The binder covered a surface of ribosomal protein L22e, from Opisthokonta, where two helices, a strand and the adjoining loops brought hydrophobic side chains together with acidic residues and exposed backbone. All structures and outcomes described here were computed, and none was tested experimentally.

The target sequence was: MEKTEENLRTYTVNFASQVKDGLITPEDVISYLQSKMKVKNCLKIAAREISFKDNASAIDIVSKEGNIKKRNMKLYLKRYLRTKSLSNFIKVSGDNKDGFSFVYINAVDDAEE

The starting design, a 79-residue minibinder, was: SAEMIFRFLDLLRRSPRNRSRLRAILRRHGFRVKDDDDDDRSAMNIFFRAYLRFRRSGGSEAAPYSREQFSAVLDELAQ

This is the structural model for those sequences.
């Protein structure tokens, strides 16, 4: 309801399948991003200007418009998967807005959900 | 819960040699690995996908491989 707060941008990252499979928790993803994300090449500015919301099977990443480009957000998420040794099995899929999903590579979910 | 998959990922992370060993180890423990699959990634996917399907089935239904087979692969990777 507070649309008057300055130009905020929200990225959403969905990993419901990986939470259900026990591979990923929102807490671990948020902790990683807090330790790595920079604004103006500075971790302290990022810590002050980026907020995270834990939605159980997803997270929201909220900051001022321009602080985090979508391409750089995707790179942070890809690096997260690499650090967890999951990058050979899970990819980051972006939509045409500000959403991302973790998707299994090659048919783990060729059974219906 | 996902303890075996984390052990698998850790064993692969610690040593690139374990990636190249995986195909032979899978075959020794009864996993189906085709001879014309030279890609280390295909062997990793065989274990990863098979274990997630095993877990999703509750470990007792139409799983093609047993818990003992997964454990044996991990134990050999660890030596």
């Amino acid at each position: 309801m507070e649309k008057t707060e300055e130009n905020l941008r929200t990225y959403t990252v969905n990993f419901a399948s990986q939470v259900k499979d026990g591979l990923i928790t929102p807490e671990d993803v948020i902790s990683y991003l807090q330790s790595k994300m920079k604004v103006k090449n500075c971790l302290k500015i990022a810590a002050r200007e980026i907020s995270f919301k834990d939605n159980a099977s997803a997270i929201d990443i909220v900051s001022k418009e321009g602080n985090i480009k979508k391409r750089n957000m995707k790179l942070y998420l890809k690096r997260y998967l690499r650090t967890k040794s999951l990058s050979n099995f899970i990819k980051v899929s972006g939509d045409n807005k500000d959403g991302f999903s973790f998707v299994y590579i090659n048919a783990v979910d060729d059974a219906e959900e | 819960s996902a303890e075996m998959i984390f052990r698998f990922l850790d064993l692969l992370r610690r040593s690139p040699r374990n990636r190249s060993r995986l195909r032979a180890i899978l075959r020794r423990h009864g996993f189906r690995v085709k001879d014309d699959d030279d890609d280390d990634r295909s062997a990793m996917n065989i274990f990863f996908r098979a274990y997630l399907r095993f877990r999703r089935s509750g470990g007792s239904e139409a799983a093609p491989y047993s818990r003992e087979q997964f454990s044996a692969v991990l134990d050999e990777l660890a030596q």

The binder's first helix laid Ala2 against target Gly22, Ile5 and Phe6 against target Leu23, and Leu9 against target Ser85, Leu86 and Phe89. From its third helix, Met44, Phe48 and Leu52 supplied further packing, while Arg49, Arg53, Arg55 and Arg56 made polar contacts. Each design was built on the current lead, initially this sequence, and compared with it.

For I5D+F48I, the predicted effect was negative. Binder Ile5 had rested on target Leu23, and Phe48 had spanned target Leu23, Phe89 and Tyr104. In an altered pose, Asp5 only grazed Phe89, while Ile48 met Phe89 and Ile105. Both positions had let go of Leu23, a plausible cost of introducing a charge and shrinking an aromatic side chain together.

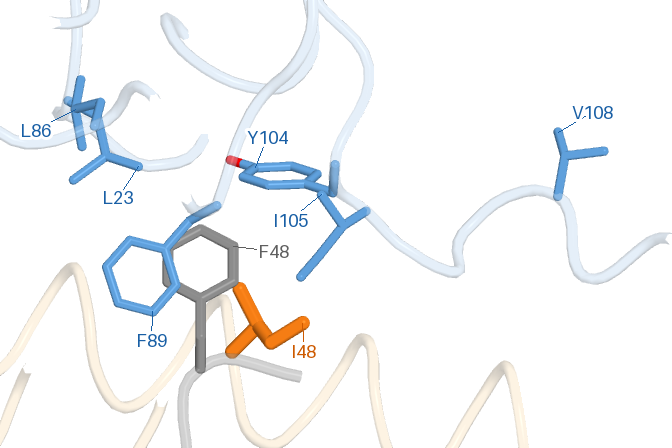
F48I is shown near target Leu23, Phe89 and Tyr104, with the old side chain in gray, the new one in orange and target residues in blue. These views use one predicted model apiece and draw its polar contacts as dashes; a bond that most other predictions lack is treated as absent in the text.

F48L alone had a strongly negative predicted effect. Binder Leu48 retained target Phe89 but reached neither Leu23 nor Tyr104. Binder Leu9 and Met44 also lost Phe89, although Leu52 gained it. Hydrophobicity was evidently insufficient here, and the broad, flat ring was probably needed to bridge the patch.

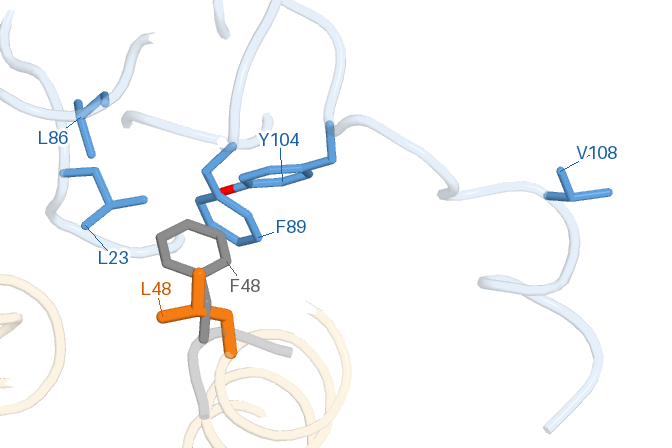
F48L is shown with target Leu23, Phe89 and Tyr104.

The predicted effect of A2E+F6D+L9M+R41Q was negative. Binder Glu2 barely reached target Gly22, where alanine had packed, and Asp6 exchanged packing on target Leu23 for a hydrogen bond to Ser85. Met9 traded target Leu86 for Asn88, while position 41 remained marginal. The new hydrogen bond may have been poor compensation for uncovering nonpolar surface.

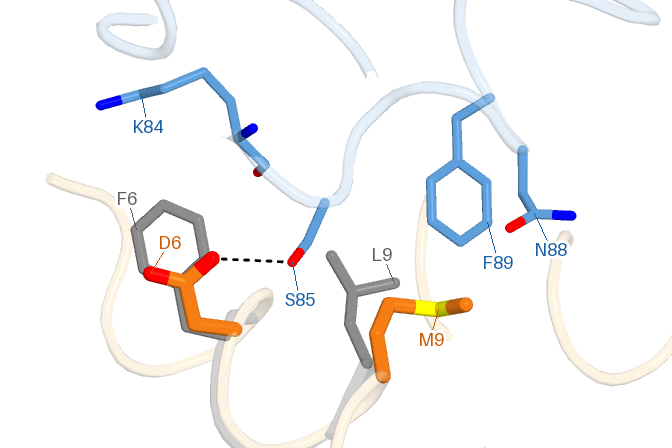
L9M and F6D are shown near target Ser85, Asn88 and Phe89, with the old binder laid onto the new pose.

With I5K+F6Y+R49Y+R56K, the predicted effect was strongly negative, and the binder could not be placed reliably. Its Ile5 and Phe6 had covered target Leu23, Arg49 had bonded to the backbone of target Asn106, and Arg56 had formed a salt bridge with target Asp21. Lysine beside a leucine was a possible liability, but no single cause could be isolated.

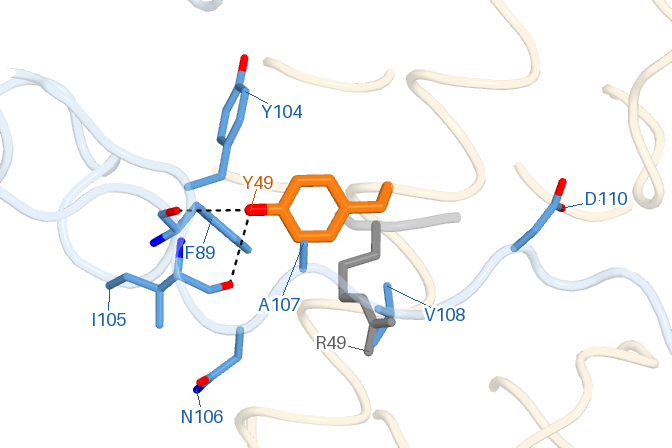
R49Y is shown with target Asn106, Ala107 and Val108.

L9V was neutral in its predicted effect. The shorter binder side chain kept target Ser85 but no longer reached Leu86 or Phe89, suggesting that those contacts from position 9 were dispensable in this background.

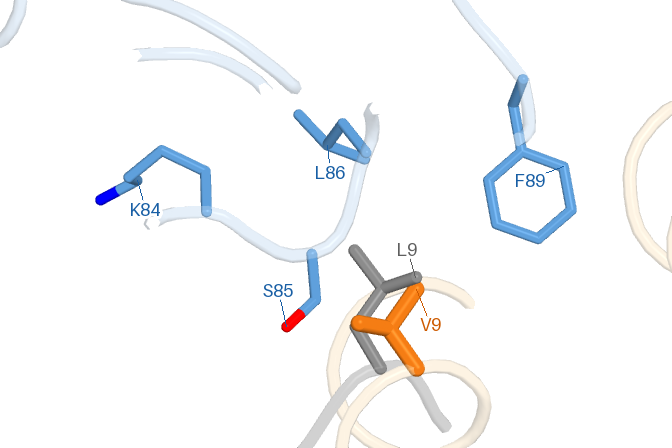
L9V is shown with target Ser85, Leu86 and Phe89.

R41S likewise had a neutral predicted effect, and neither substitution was retained. Binder Arg41 had only brushed target Asn88, and serine made no lasting contact, so there was apparently little to lose. Binder Leu9 also slipped off target Ser85.

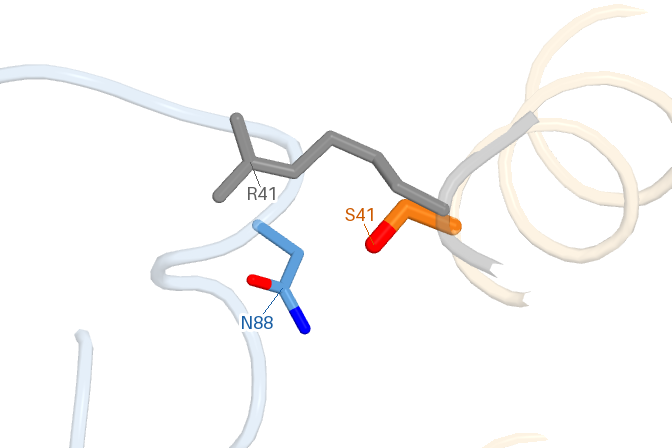
R41S is shown beside target Asn88.

R41P+L52S produced a large negative predicted effect and left the pose uncertain. Binder Leu52 had packed against target Asp21, Tyr104 and Val108, a space that a small polar serine would fill poorly. Although position 41 had tolerated serine, proline could have disturbed the third helix, so either substitution might have been responsible.

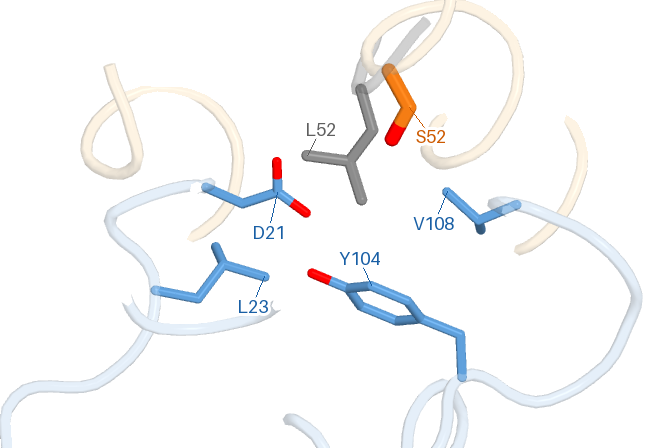
L52S is shown near target Asp21, Tyr104 and Val108, with the variant laid onto the earlier pose.

For A2R+F8L+N45G+R53Y, the predicted effect was strongly negative, with no dependable placement of the binder. Arginine replaced the small residue facing target Gly22, and tyrosine removed the charge that had paired with target Asp110. Binder Phe8 and Asn45 had made only glancing contacts, including with target Phe89, but glycine may have loosened the third helix.

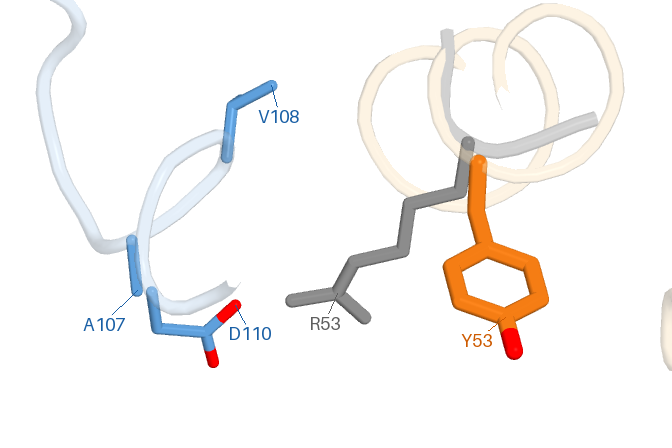
R53Y is shown near target Val108 and Asp110, with the variant laid onto the earlier pose.

R19H+F48W+R53K+R55L also gave a large negative predicted effect and an unresolved pose. Binder Arg19 had scarcely met target Asn88, whereas Arg53 had paired with target Asp110 and Arg55 had bonded to the backbone of target Asp21. Tryptophan may have been too bulky for the site of Phe48, although the accompanying substitutions obscured its contribution.

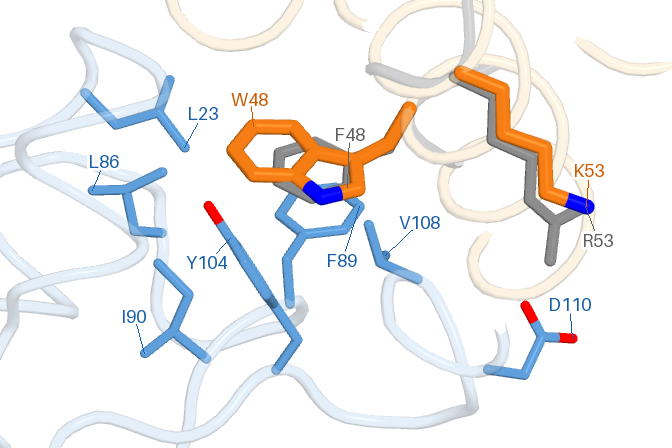
F48W and R53K are shown near target Phe89, Tyr104 and Asp110, with the variant laid onto the earlier pose.

R55M had a positive predicted effect and became the current lead. Binder Arg55 had donated a hydrogen bond to the backbone of target Asp21, which methionine only touched lightly. That bond was apparently expendable, but the contacts did not explain the improvement.

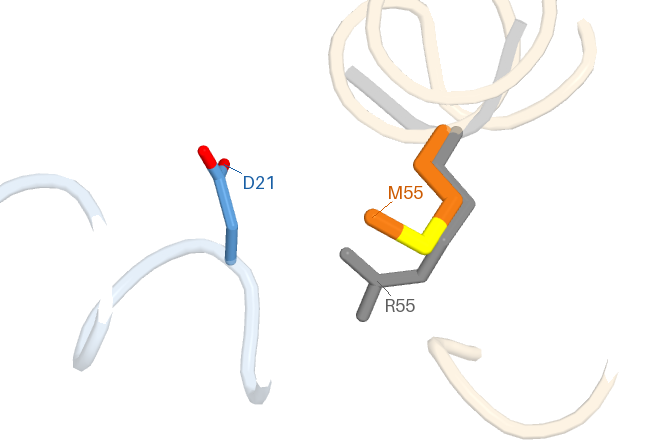
R55M is shown beside target Asp21.

The predicted effect of S42Y+N45R was positive, and both were carried forward. Binder Ser42 had lacked a stable partner, whereas Tyr42 packed on target Ala107 and Val108. Replacing the marginal Asn45, arginine bonded to the backbone of target Asn88 and lay against Phe89, Ile105 and Ala107. Binder Phe8 also settled on target Phe89, and Phe48 gained Leu86. The longer side chains probably filled unused space, with arginine offering both a nonpolar stem and a hydrogen-bonding tip.

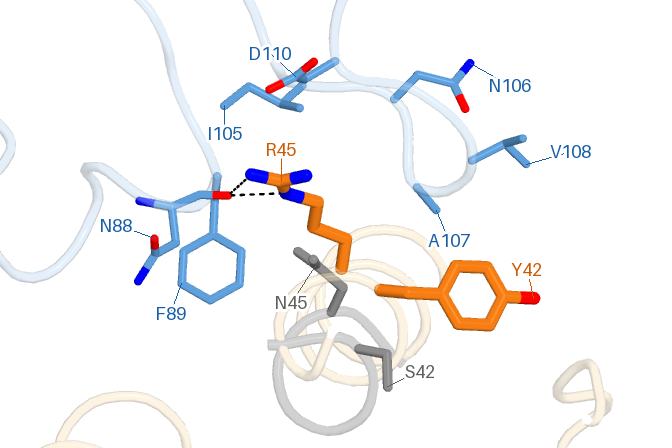
N45R and S42Y are shown with target Asn88, Phe89, Ile105, Ala107 and Val108.

I5Y+R13Y+R19M+F48Y was strongly negative in its predicted effect, and no trustworthy pose emerged. Binder Arg13 and Arg19 had been peripheral, but Ile5 had covered target Leu23 and Phe48 had sat among target Leu23, Leu86, Phe89 and Tyr104. Tyrosine at either packing position could have added unwelcome bulk or buried an unpaired hydroxyl.

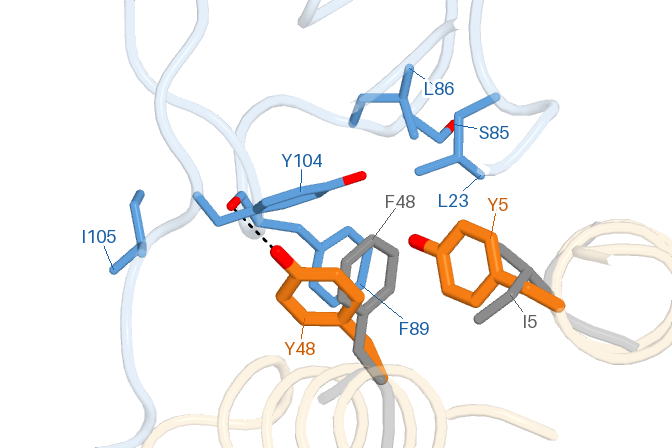
F48Y and I5Y are shown with target Leu23, Leu86, Phe89 and Tyr104.

For M44Q+I46F+R49N+R56N, the predicted effect was positive, making this design the current lead. Binder Gln44 preserved methionine's packing on target Phe89 and added a hydrogen bond to Asn88, to which Arg45 also gained a bond. Binder Arg49 had by then only skimmed the target, whereas Asn49 bonded to the backbone of target Ile105 and Ala107. Phe46 loosened the contact with target Ala107, and Asn56 gave up the salt bridge to target Asp21. Well-placed amides may have outweighed these losses, although no substitution was tested separately.

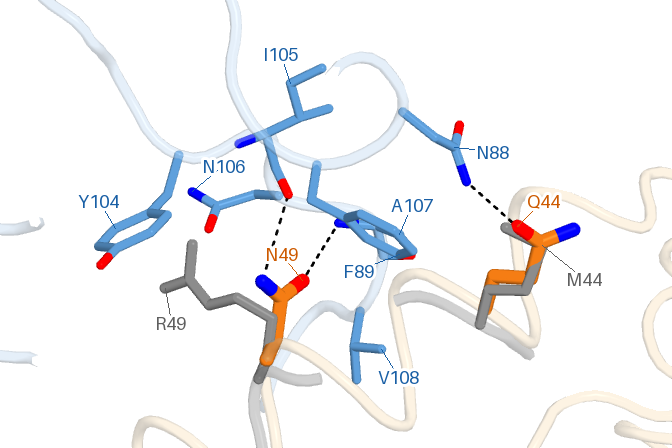
R49N and M44Q are shown with target Asn88, Phe89, Ile105 and Ala107.

A large negative predicted effect followed I5M+F8E. Binder Met5 still packed on target Leu23, but Glu8 abandoned target Phe89. Binder Leu9 and Phe48 lost target Leu86, and Gln44 lost its bond to Asn88. A new bond from the backbone of binder Arg41 to Asn88 and a salt bridge between Arg53 and target Asp109 did not compensate. Replacing an aromatic ring with a carboxylate beside Phe89 seemed the likelier cause.

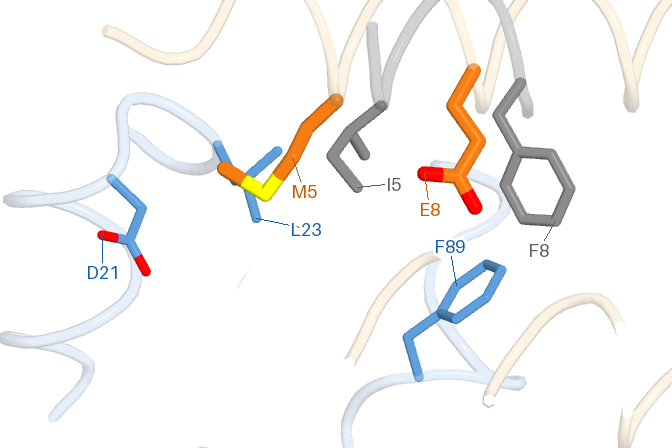
I5M and F8E are shown with target Leu23 and Phe89.

L52E on its own had a strongly negative predicted effect and left the binder without a reliable pose. Leucine had packed on target Asp21 and Tyr104. Glutamate probably both weakened that packing and repelled the aspartate, consistent with the earlier result for the design containing Ser52.

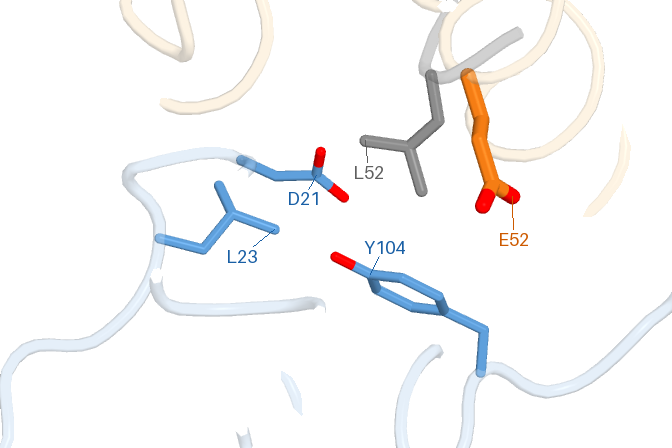
L52E is shown near target Asp21 and Tyr104, with the variant laid onto the earlier pose.

With F8N+R45L+F46K+F48I, the predicted effect was strongly negative and the placement again uncertain. Binder Phe8 and Phe48 had both pressed on target Phe89, and leucine could not reproduce the hydrogen bonds from Arg45 to target Asn88. Phe46 had made little contact, so the other substitutions were the more plausible sources of the loss.

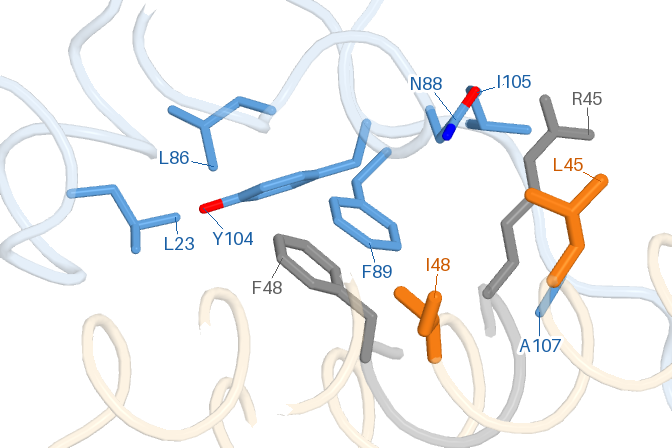
R45L and F48I are shown with target Asn88, Phe89 and Tyr104.

R41T+R45F+F48W+R53Q had a large negative predicted effect. Binder Phe45 kept arginine's packing on target Phe89, Ile105 and Ala107, but Asn88 lost its hydrogen bonds from positions 44 and 45 and its packing from position 41. Position 53 remained unengaged. Trp48 additionally reached target Leu23 and Ile90, and Leu9 regained Ser85, yet binder Phe8 and Tyr42 lost Phe89 and Ala107, respectively. Wider hydrophobic coverage apparently could not replace the network around Asn88.

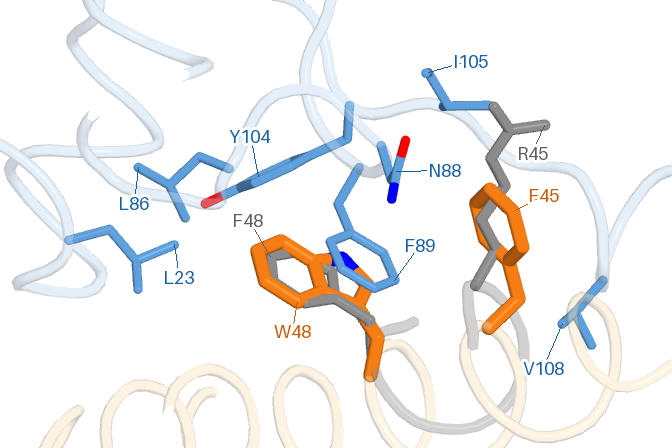
R45F and F48W are shown with target Leu23, Asn88, Phe89 and Tyr104.

The predicted effect of the reversion M55R was neutral, and methionine stayed. Binder Met55 had come to pack on target Asp21, while arginine restored the hydrogen bond to its backbone. The earlier advantage of methionine therefore appeared to depend on the surrounding sequence.

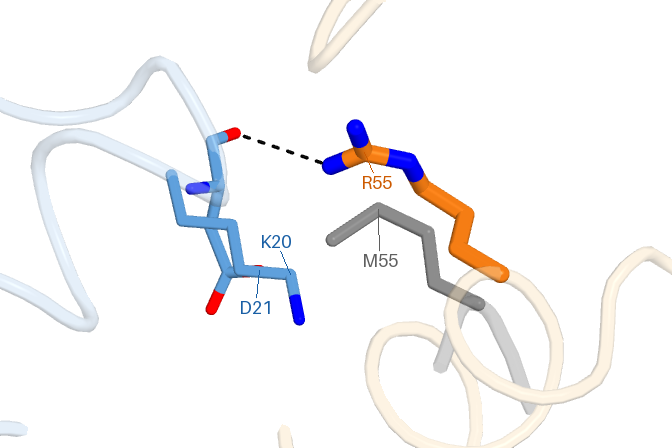
M55R is shown with target Lys20 and Asp21.

The best design overall carried S42Y+M44Q+N45R+I46F+R49N+R55M+R56N, all in the third helix. Its predicted improvement over the start was large, and its interface was modelled with confidence.

Its sequence was: SAEMIFRFLDLLRRSPRNRSRLRAILRRHGFRVKDDDDDDRYAQRFFFNAYLRFMNSGGSEAAPYSREQFSAVLDELAQ

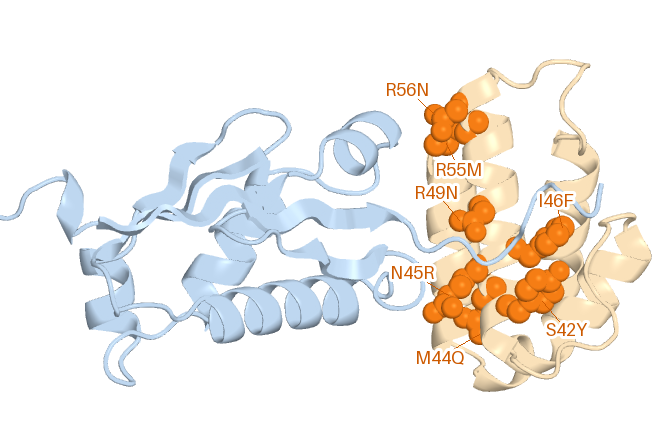
The final complex is shown with the target in pale blue, the binder in pale orange and the side chains that differ from the start as orange spheres.

Taken together, the predictions favored a hydrophobic center bordered by hydrogen bonds. The clearest preferences, each supported by a single substitution, were for binder Phe48 against target Phe89 and Tyr104, and for Leu52 against target Asp21 and Tyr104. Evidence from combined substitutions favored nonpolar residues at binder positions 5 and 6 over target Leu23, and an aromatic ring at position 8 beside Phe89. It also supported Gln44 and Arg45 bonding to target Asn88, Tyr42 covering Ala107, and Asn49 bonding to the backbone of Ile105 and Ala107. Binder positions 9, 41 and 55 allowed some variation, and salt bridges were not essential. The predictions argued against acidic residues on the hydrophobic face, against either smaller or larger replacements for Phe48, and against sacrificing the bonds to target Asn88 for additional bulk.